Nanobody design against a Telmatospirillum periplasmic heavy metal sensor

The target is a periplasmic heavy metal sensor from Telmatospirillum, possibly one domain of the full protein. Its site is a helical surface with an acidic patch, a pair of exposed leucines and scattered basic residues. All structures and binding effects here were predicted by computation, and none was measured.

Target sequence: MVRQQFVAATRRMREMRAPPRRRNSVRSILLAVSLGLNLFLAGWEVTQHFGPSPYSKPHPAPETVAEAIANSLPAGDADILRKAFVEKRPALQEAREEYLNELARLRSIITTEPFDRDAFDASMSRMRATRQTERLLFGDTMRDVIPRLSPQGRQAFVAAHMGGRS

Starting nanobody: QVQLQESGGGLVQAGGSLRLSCKASGIISRIRRMTWYRQAPGKERELVALITRDGITATVDSVKGRFTISRDNVQNTVYLEMNNLKPEDTAVYYCNAVSAADRGSYWGQGTQVTVSS

Structure prediction before any mutation:
Amino acid sequence: MVRQQFVAATRRMREMRAPPRRRNSVRSILLAVSLGLNLFLAGWEVTQHFGPSPYSKPHPAPETVAEAIANSLPAGDADILRKAFVEKRPALQEAREEYLNELARLRSIITTEPFDRDAFDASMSRMRATRQTERLLFGDTMRDVIPRLSPQGRQAFVAAHMGGRS
Amino acid sequence: QVQLQESGGGLVQAGGSLRLSCKASGIISRIRRMTWYRQAPGKERELVALITRDGITATVDSVKGRFTISRDNVQNTVYLEMNNLKPEDTAVYYCNAVSAADRGSYWGQGTQVTVSS
């Protein structure tokens, strides 16, 4: 997880500072790193949606991920998974629409003068909430599906998707 | 445009039960989803459960099987029924509503749940 990796790296950097420094300097550095991490995560989300990079959508829609998983399973197991996600489709589509709308609003906030910090913070919070909603719906669906898969289907799922790398 | 009022929090012993209520008022016809969040002291606010306008529900793994979200459309109230409560469930519980009409997200003031060991 990118966020977890940055937090760990930031903690390691703080622990590795060797020279004696005035306490005010240490507090200032810690505050700056924390602020920089928050701004980096916000900028990373914006860059992923607006950049010309082949990674402009690093967070594909939950339905796209579900279909990729289904394609890695035996046919009967794939049908079980597809049916479960059909039931969640209206909620997933609404959450995706909200995320995309909030991203468009965030773009407007970033480029409008004067910069409205309160609107920016609120937009970031709502964007995080819509991503949490997508992850919750996806995870809850997978939790209900996995026990229903055949033993072969569960082995295929683990082999394809739980190897720890994407 | 939407006002939310939580109730039903309190002090309960581990293993006990509480039912939280979130009553919505104002311009509520365009509410897409209602969500319970919680925030323990010193922790970030975390999502607990949601219910959509169409009745789709989901709950996070840590409370699955113990917490149930439901809705009464006559009373415009969403409930969080919490069973087998644990000390780690201690938090302020917040209700949230997302509205299509004004692209707004609305929060209640929160209700305290305290689970003693």

Numbering is sequential along each chain, with no antibody scheme. At the start, the binder's CDR1 arginines faced the target's acidic patch around E97 and E98, while CDR2 and nearby framework covered the target's K88 to A91 and L136 to D144. Each step made substitutions in the binder and was compared with the reference, the best design up to then.

Step 1, R32E/T57N/T59I, was predicted to bind much more weakly. The variant could not be placed reliably on the target. In the reference, binder R32 formed salt bridges with target E97 and E98, so a glutamate there probably met repulsion, although the two CDR2 substitutions may have contributed.

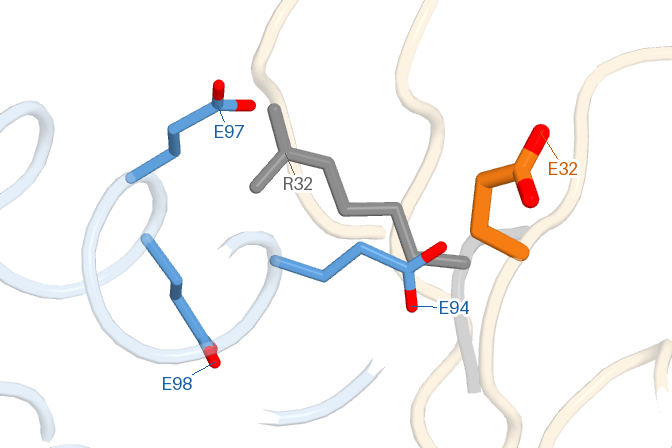
R32E near target E94, E97 and E98, with the old side chain in gray, the new one in orange and target residues in blue. The close-ups each come from a single predicted structure, whose polar contacts are dashed; the text counts only contacts that most of the models share.

Step 2, L50K/I56H/V98M, was a far poorer predicted binder, also without a dependable pose. Binder L50 had rested against target L136 and L137, and binder I56 against target K88, P90 and A91. Charged or polar side chains plausibly suited these largely nonpolar contacts badly. Binder V98 had only grazed the target.

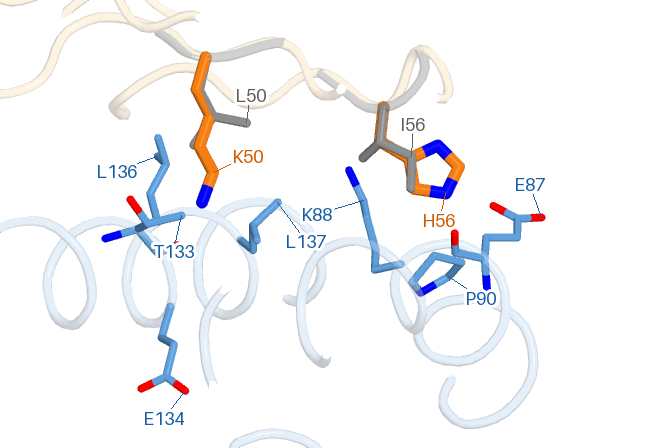
L50K/I56H laid onto the earlier pose, near target K88, P90, L136 and L137.

Step 3, R53K/D102N/R103F, was predicted to improve binding and became the reference. In CDR3, neither D102 nor R103 had held a steady contact. Now binder N102 made a backbone hydrogen bond to target R105, and binder F103 lay against target E97, E98 and N101, while position 53 in CDR2 lost a faint contact. The newly engaged CDR3 probably explained the gain, since an aromatic ring can cover the aliphatic stems of polar side chains.

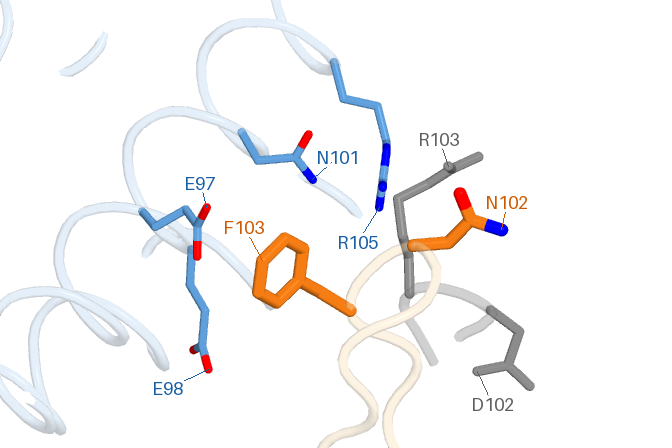
R103F/D102N near target E97, E98, N101 and R105, with the old binder laid onto the new pose.

Step 4, V98I, gave a predicted gain and was carried forward. This CDR3 residue only brushed target E98 both before and after, so the contacts did not explain the benefit.

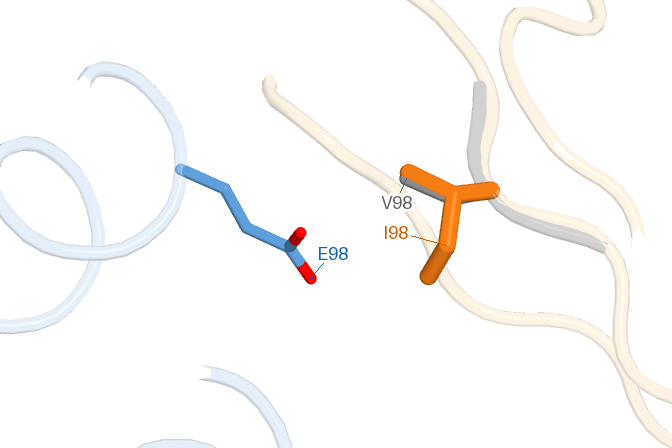
V98I near target E98, with the old binder laid onto the new pose.

Step 5, R32K/L50K/D54E, was predicted to be severely damaging. No reliable pose emerged. By now binder R32 paired with target E94, binder L50 touched target L136, and binder D54 skimmed target P90. Two of the substitutions conserved charge, which made L50K, shared with step 2, the likeliest cause, though it was never tested alone.

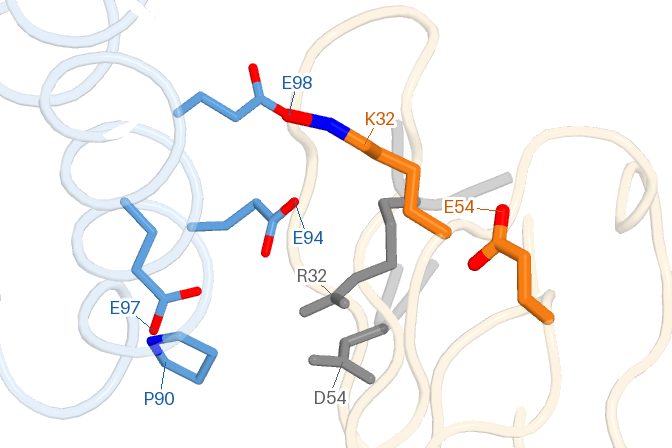
R32K/D54E near target P90, E94, E97 and E98.

Step 6, G104D, was predicted to be tolerated, with about the same binding, and the reference stayed. Neither residue made a lasting target contact from this CDR3 position.

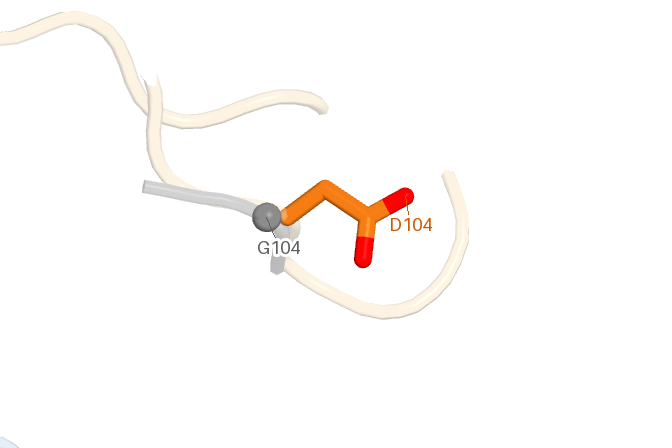
G104D, with no target residue close enough to draw.

Step 7, S99A/A101P, was predicted to bind more tightly and was kept. Neither CDR3 position held a steady contact before or after. Proline may have stiffened the loop in a useful shape, but the contacts offered no explanation.

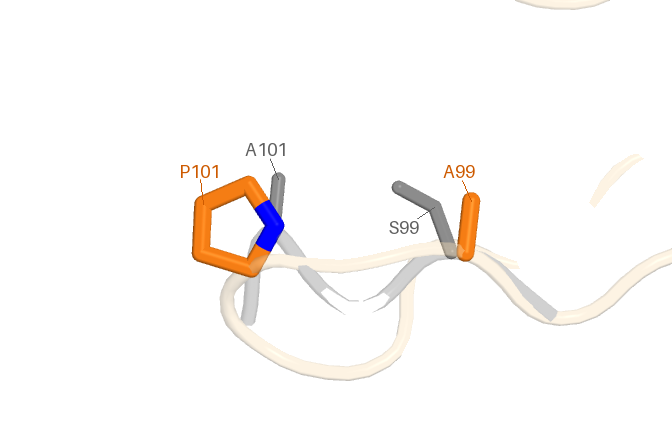
S99A/A101P, with no target residue close enough to draw.

Step 8, R30S/A100G/G104D, was predicted to be advantageous and became the reference. Binder positions 30 in CDR1 and 100 in CDR3 stayed clear of the target. Binder D104 came lightly against target R105, and binder F103 extended its contact to target E94, suggesting that CDR3 sat better. G104D alone had been neutral on an earlier reference, so the gain could not be assigned to it.

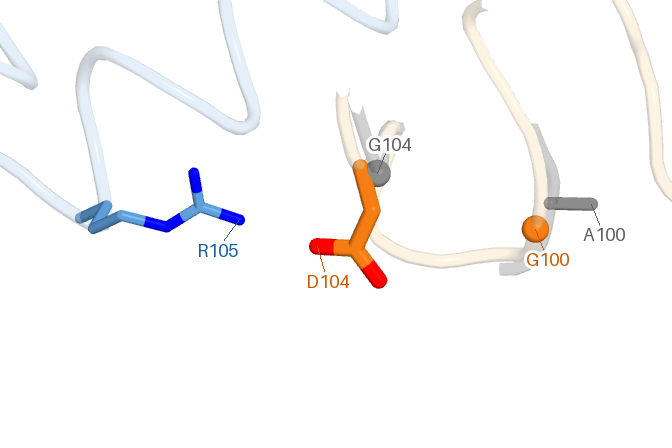
G104D/A100G near target R105, with the old binder laid onto the new pose.

Step 9, I56M/T57D/F103R, brought a large predicted loss. Binder M56 traded target P90 for L137, and binder D57 lacked the backbone hydrogen bond to target K88. Binder R103 formed a salt bridge with target E94 but left target N101, and binder N102 lost its bond to target R105. The new charge pair apparently could not offset losses in both loops.

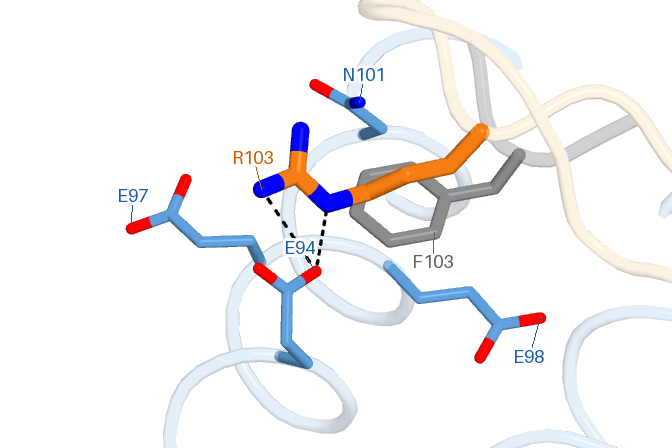
F103R near target E94, E97, E98 and N101.

Step 10, T57I/A58L/T59S, was predicted to impair binding. The larger binder L58 reached target L137, but the pose shifted. Position 57 lost its bond to target K88, binder I56 left target P90, and binder L50 moved from target L136 to T133. Extra bulk may have unseated CDR2, despite a new salt bridge between binder D104 and target R105.

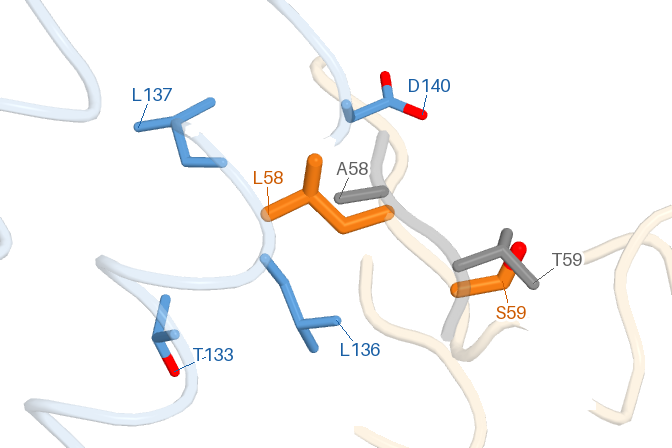
A58L/T59S near target T133, L136, L137 and D140.

Step 11, R32F/R33H/T59F, was predicted to bind far more weakly. The CDR1 salt bridges to target E94 and E98 disappeared, leaving binder F32 against E94 and binder H33 hydrogen bonded to it. Binder F59 gained a backbone hydrogen bond to target R143. Losing positive charge opposite the acidic patch probably outweighed that addition.

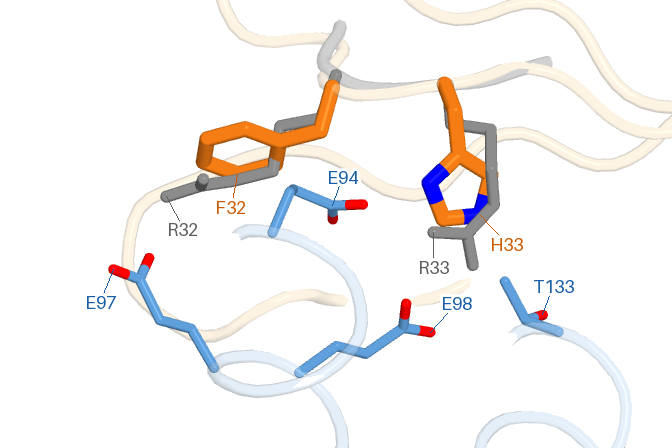
R33H/R32F near target E94, E97, E98 and T133.

Step 12, R32N/R33H/N102H, was a much poorer predicted binder. The CDR1 salt bridges were again absent, and binder H33 only grazed the glutamates. The backbone bond from binder position 102 moved from target R105 to N101, and binder F103 left target E94. As in step 11, the missing arginines were a plausible cause.

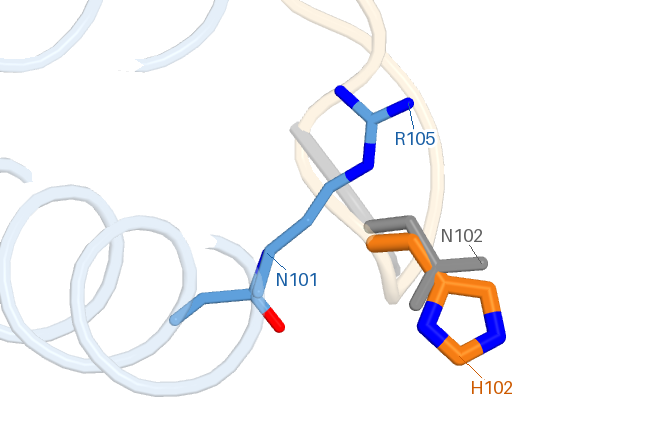
N102H near target N101 and R105.

Step 13, R32S/I56N/N102R, was predicted to impair binding greatly. Binder S32 could not form the salt bridge to target E94, and binder N56 kept A91 but lost K88 and P90 on the target. Binder L50 and T57 also lost their contacts. Binder R102 added a backbone bond to target N101, and binder T59 and D104 gained polar contacts, but these evidently did not compensate.

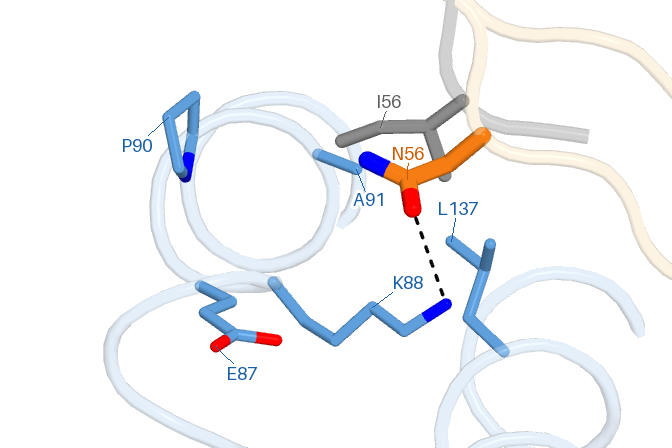
I56N near target K88, P90 and A91.

Step 14, R32H/I98L/D104E, came out as a predicted loss. Binder H32 offered target E94 a hydrogen bond in place of a salt bridge, probably a weaker link because histidine is mostly neutral. Binder L98 sat more fully against target E98, but binder E104 lost touch with target R105 and binder F103 left target E94.

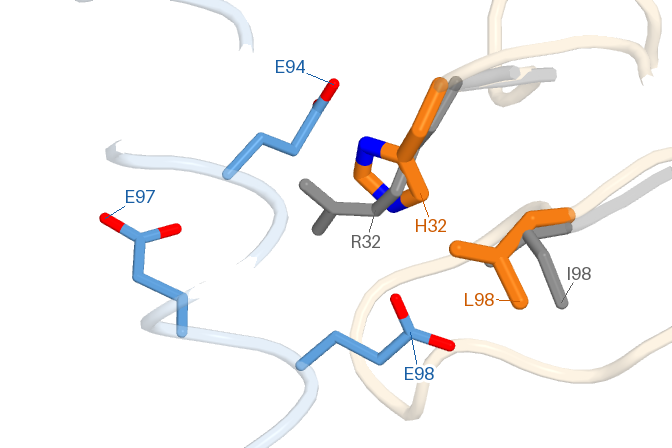
R32H/I98L near target E94, E97 and E98.

Step 15, I98L/N102G/F103W, was predicted to bind more weakly. Binder G102 kept the backbone bond, W103 covered the same target residues as phenylalanine, and L98 again pressed on target E98. However, binder R32 lost target E94, which paired with binder R33 instead, and R33 left target T133. The bigger ring may have disturbed CDR1.

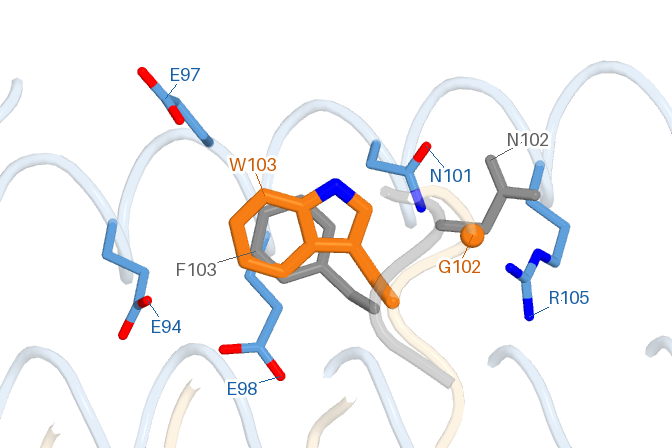
F103W/N102G near target E94, E97, E98, N101 and R105.

Step 16, N102D/F103R, was predicted to be damaging. It restored the starting residues at both positions. Binder D102 made backbone bonds to target N101 and R105, and binder R103 and D104 formed salt bridges with target E94 and R105, respectively. Position 103 no longer lay against target N101. The added polar contacts seemed to be worth less than the aromatic packing, and the result supported this pair as a source of the gain in step 3.

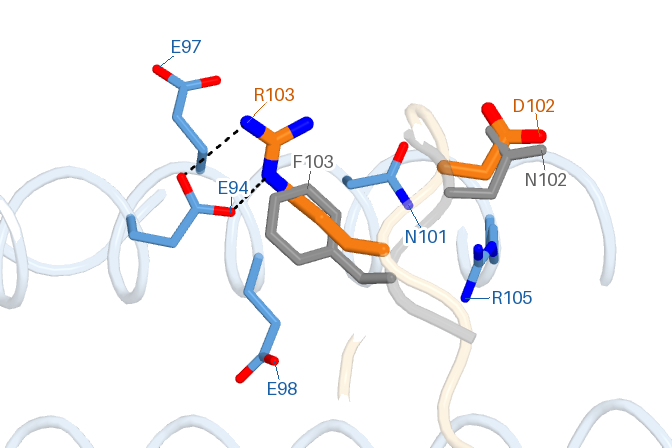
F103R/N102D near target E94, E97, E98, N101 and R105.

The best design was the reference from step 8, a far better predicted binder than the start, with a confidently modelled interface. It carried R30S/R53K/V98I/S99A/A100G/A101P/D102N/R103F/G104D.

Best design: QVQLQESGGGLVQAGGSLRLSCKASGIISSIRRMTWYRQAPGKERELVALITKDGITATVDSVKGRFTISRDNVQNTVYLEMNNLKPEDTAVYYCNAIAGPNFDSYWGQGTQVTVSS

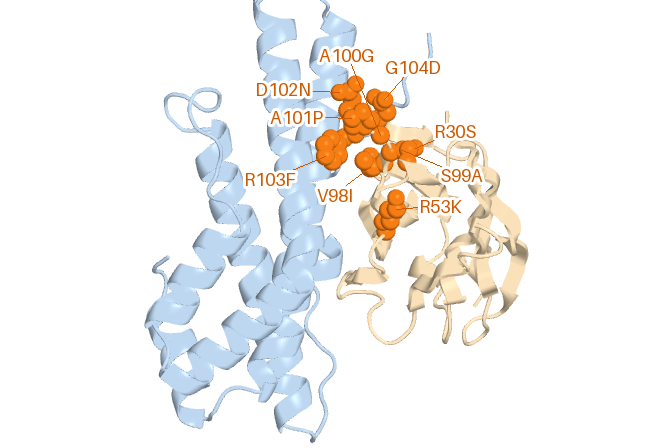
The final complex, with the target in pale blue, the binder in pale orange and side chains that differ from the start as orange spheres.

The predictions favored a binder that met the target's acidic patch with both charge and an aromatic ring: arginines at binder positions 32 and 33 for target E94 and E98, and phenylalanine at 103 across target E94, E97, E98 and N101. Binder N102 bonded to target R105 through its backbone. Isoleucine at 98 and the A99/P101 pair also helped predicted binding, without clear new contacts.

Across the rest of the site, the predictions favored keeping nonpolar binder L47, L50, A58 and V60 around target L136, binder I56 against target K88, P90 and A91, and binder T57 with its backbone bond to K88. Binder K64 paired with target D140, and binder D61 hydrogen bonded to target N38. They argued against replacing the CDR1 arginines, putting charged or polar residues at 50 or 56, adding bulk at 57 and 58, and exchanging F103 for arginine or tryptophan. Those warnings all came from combined substitutions, so the share of each position remained an inference.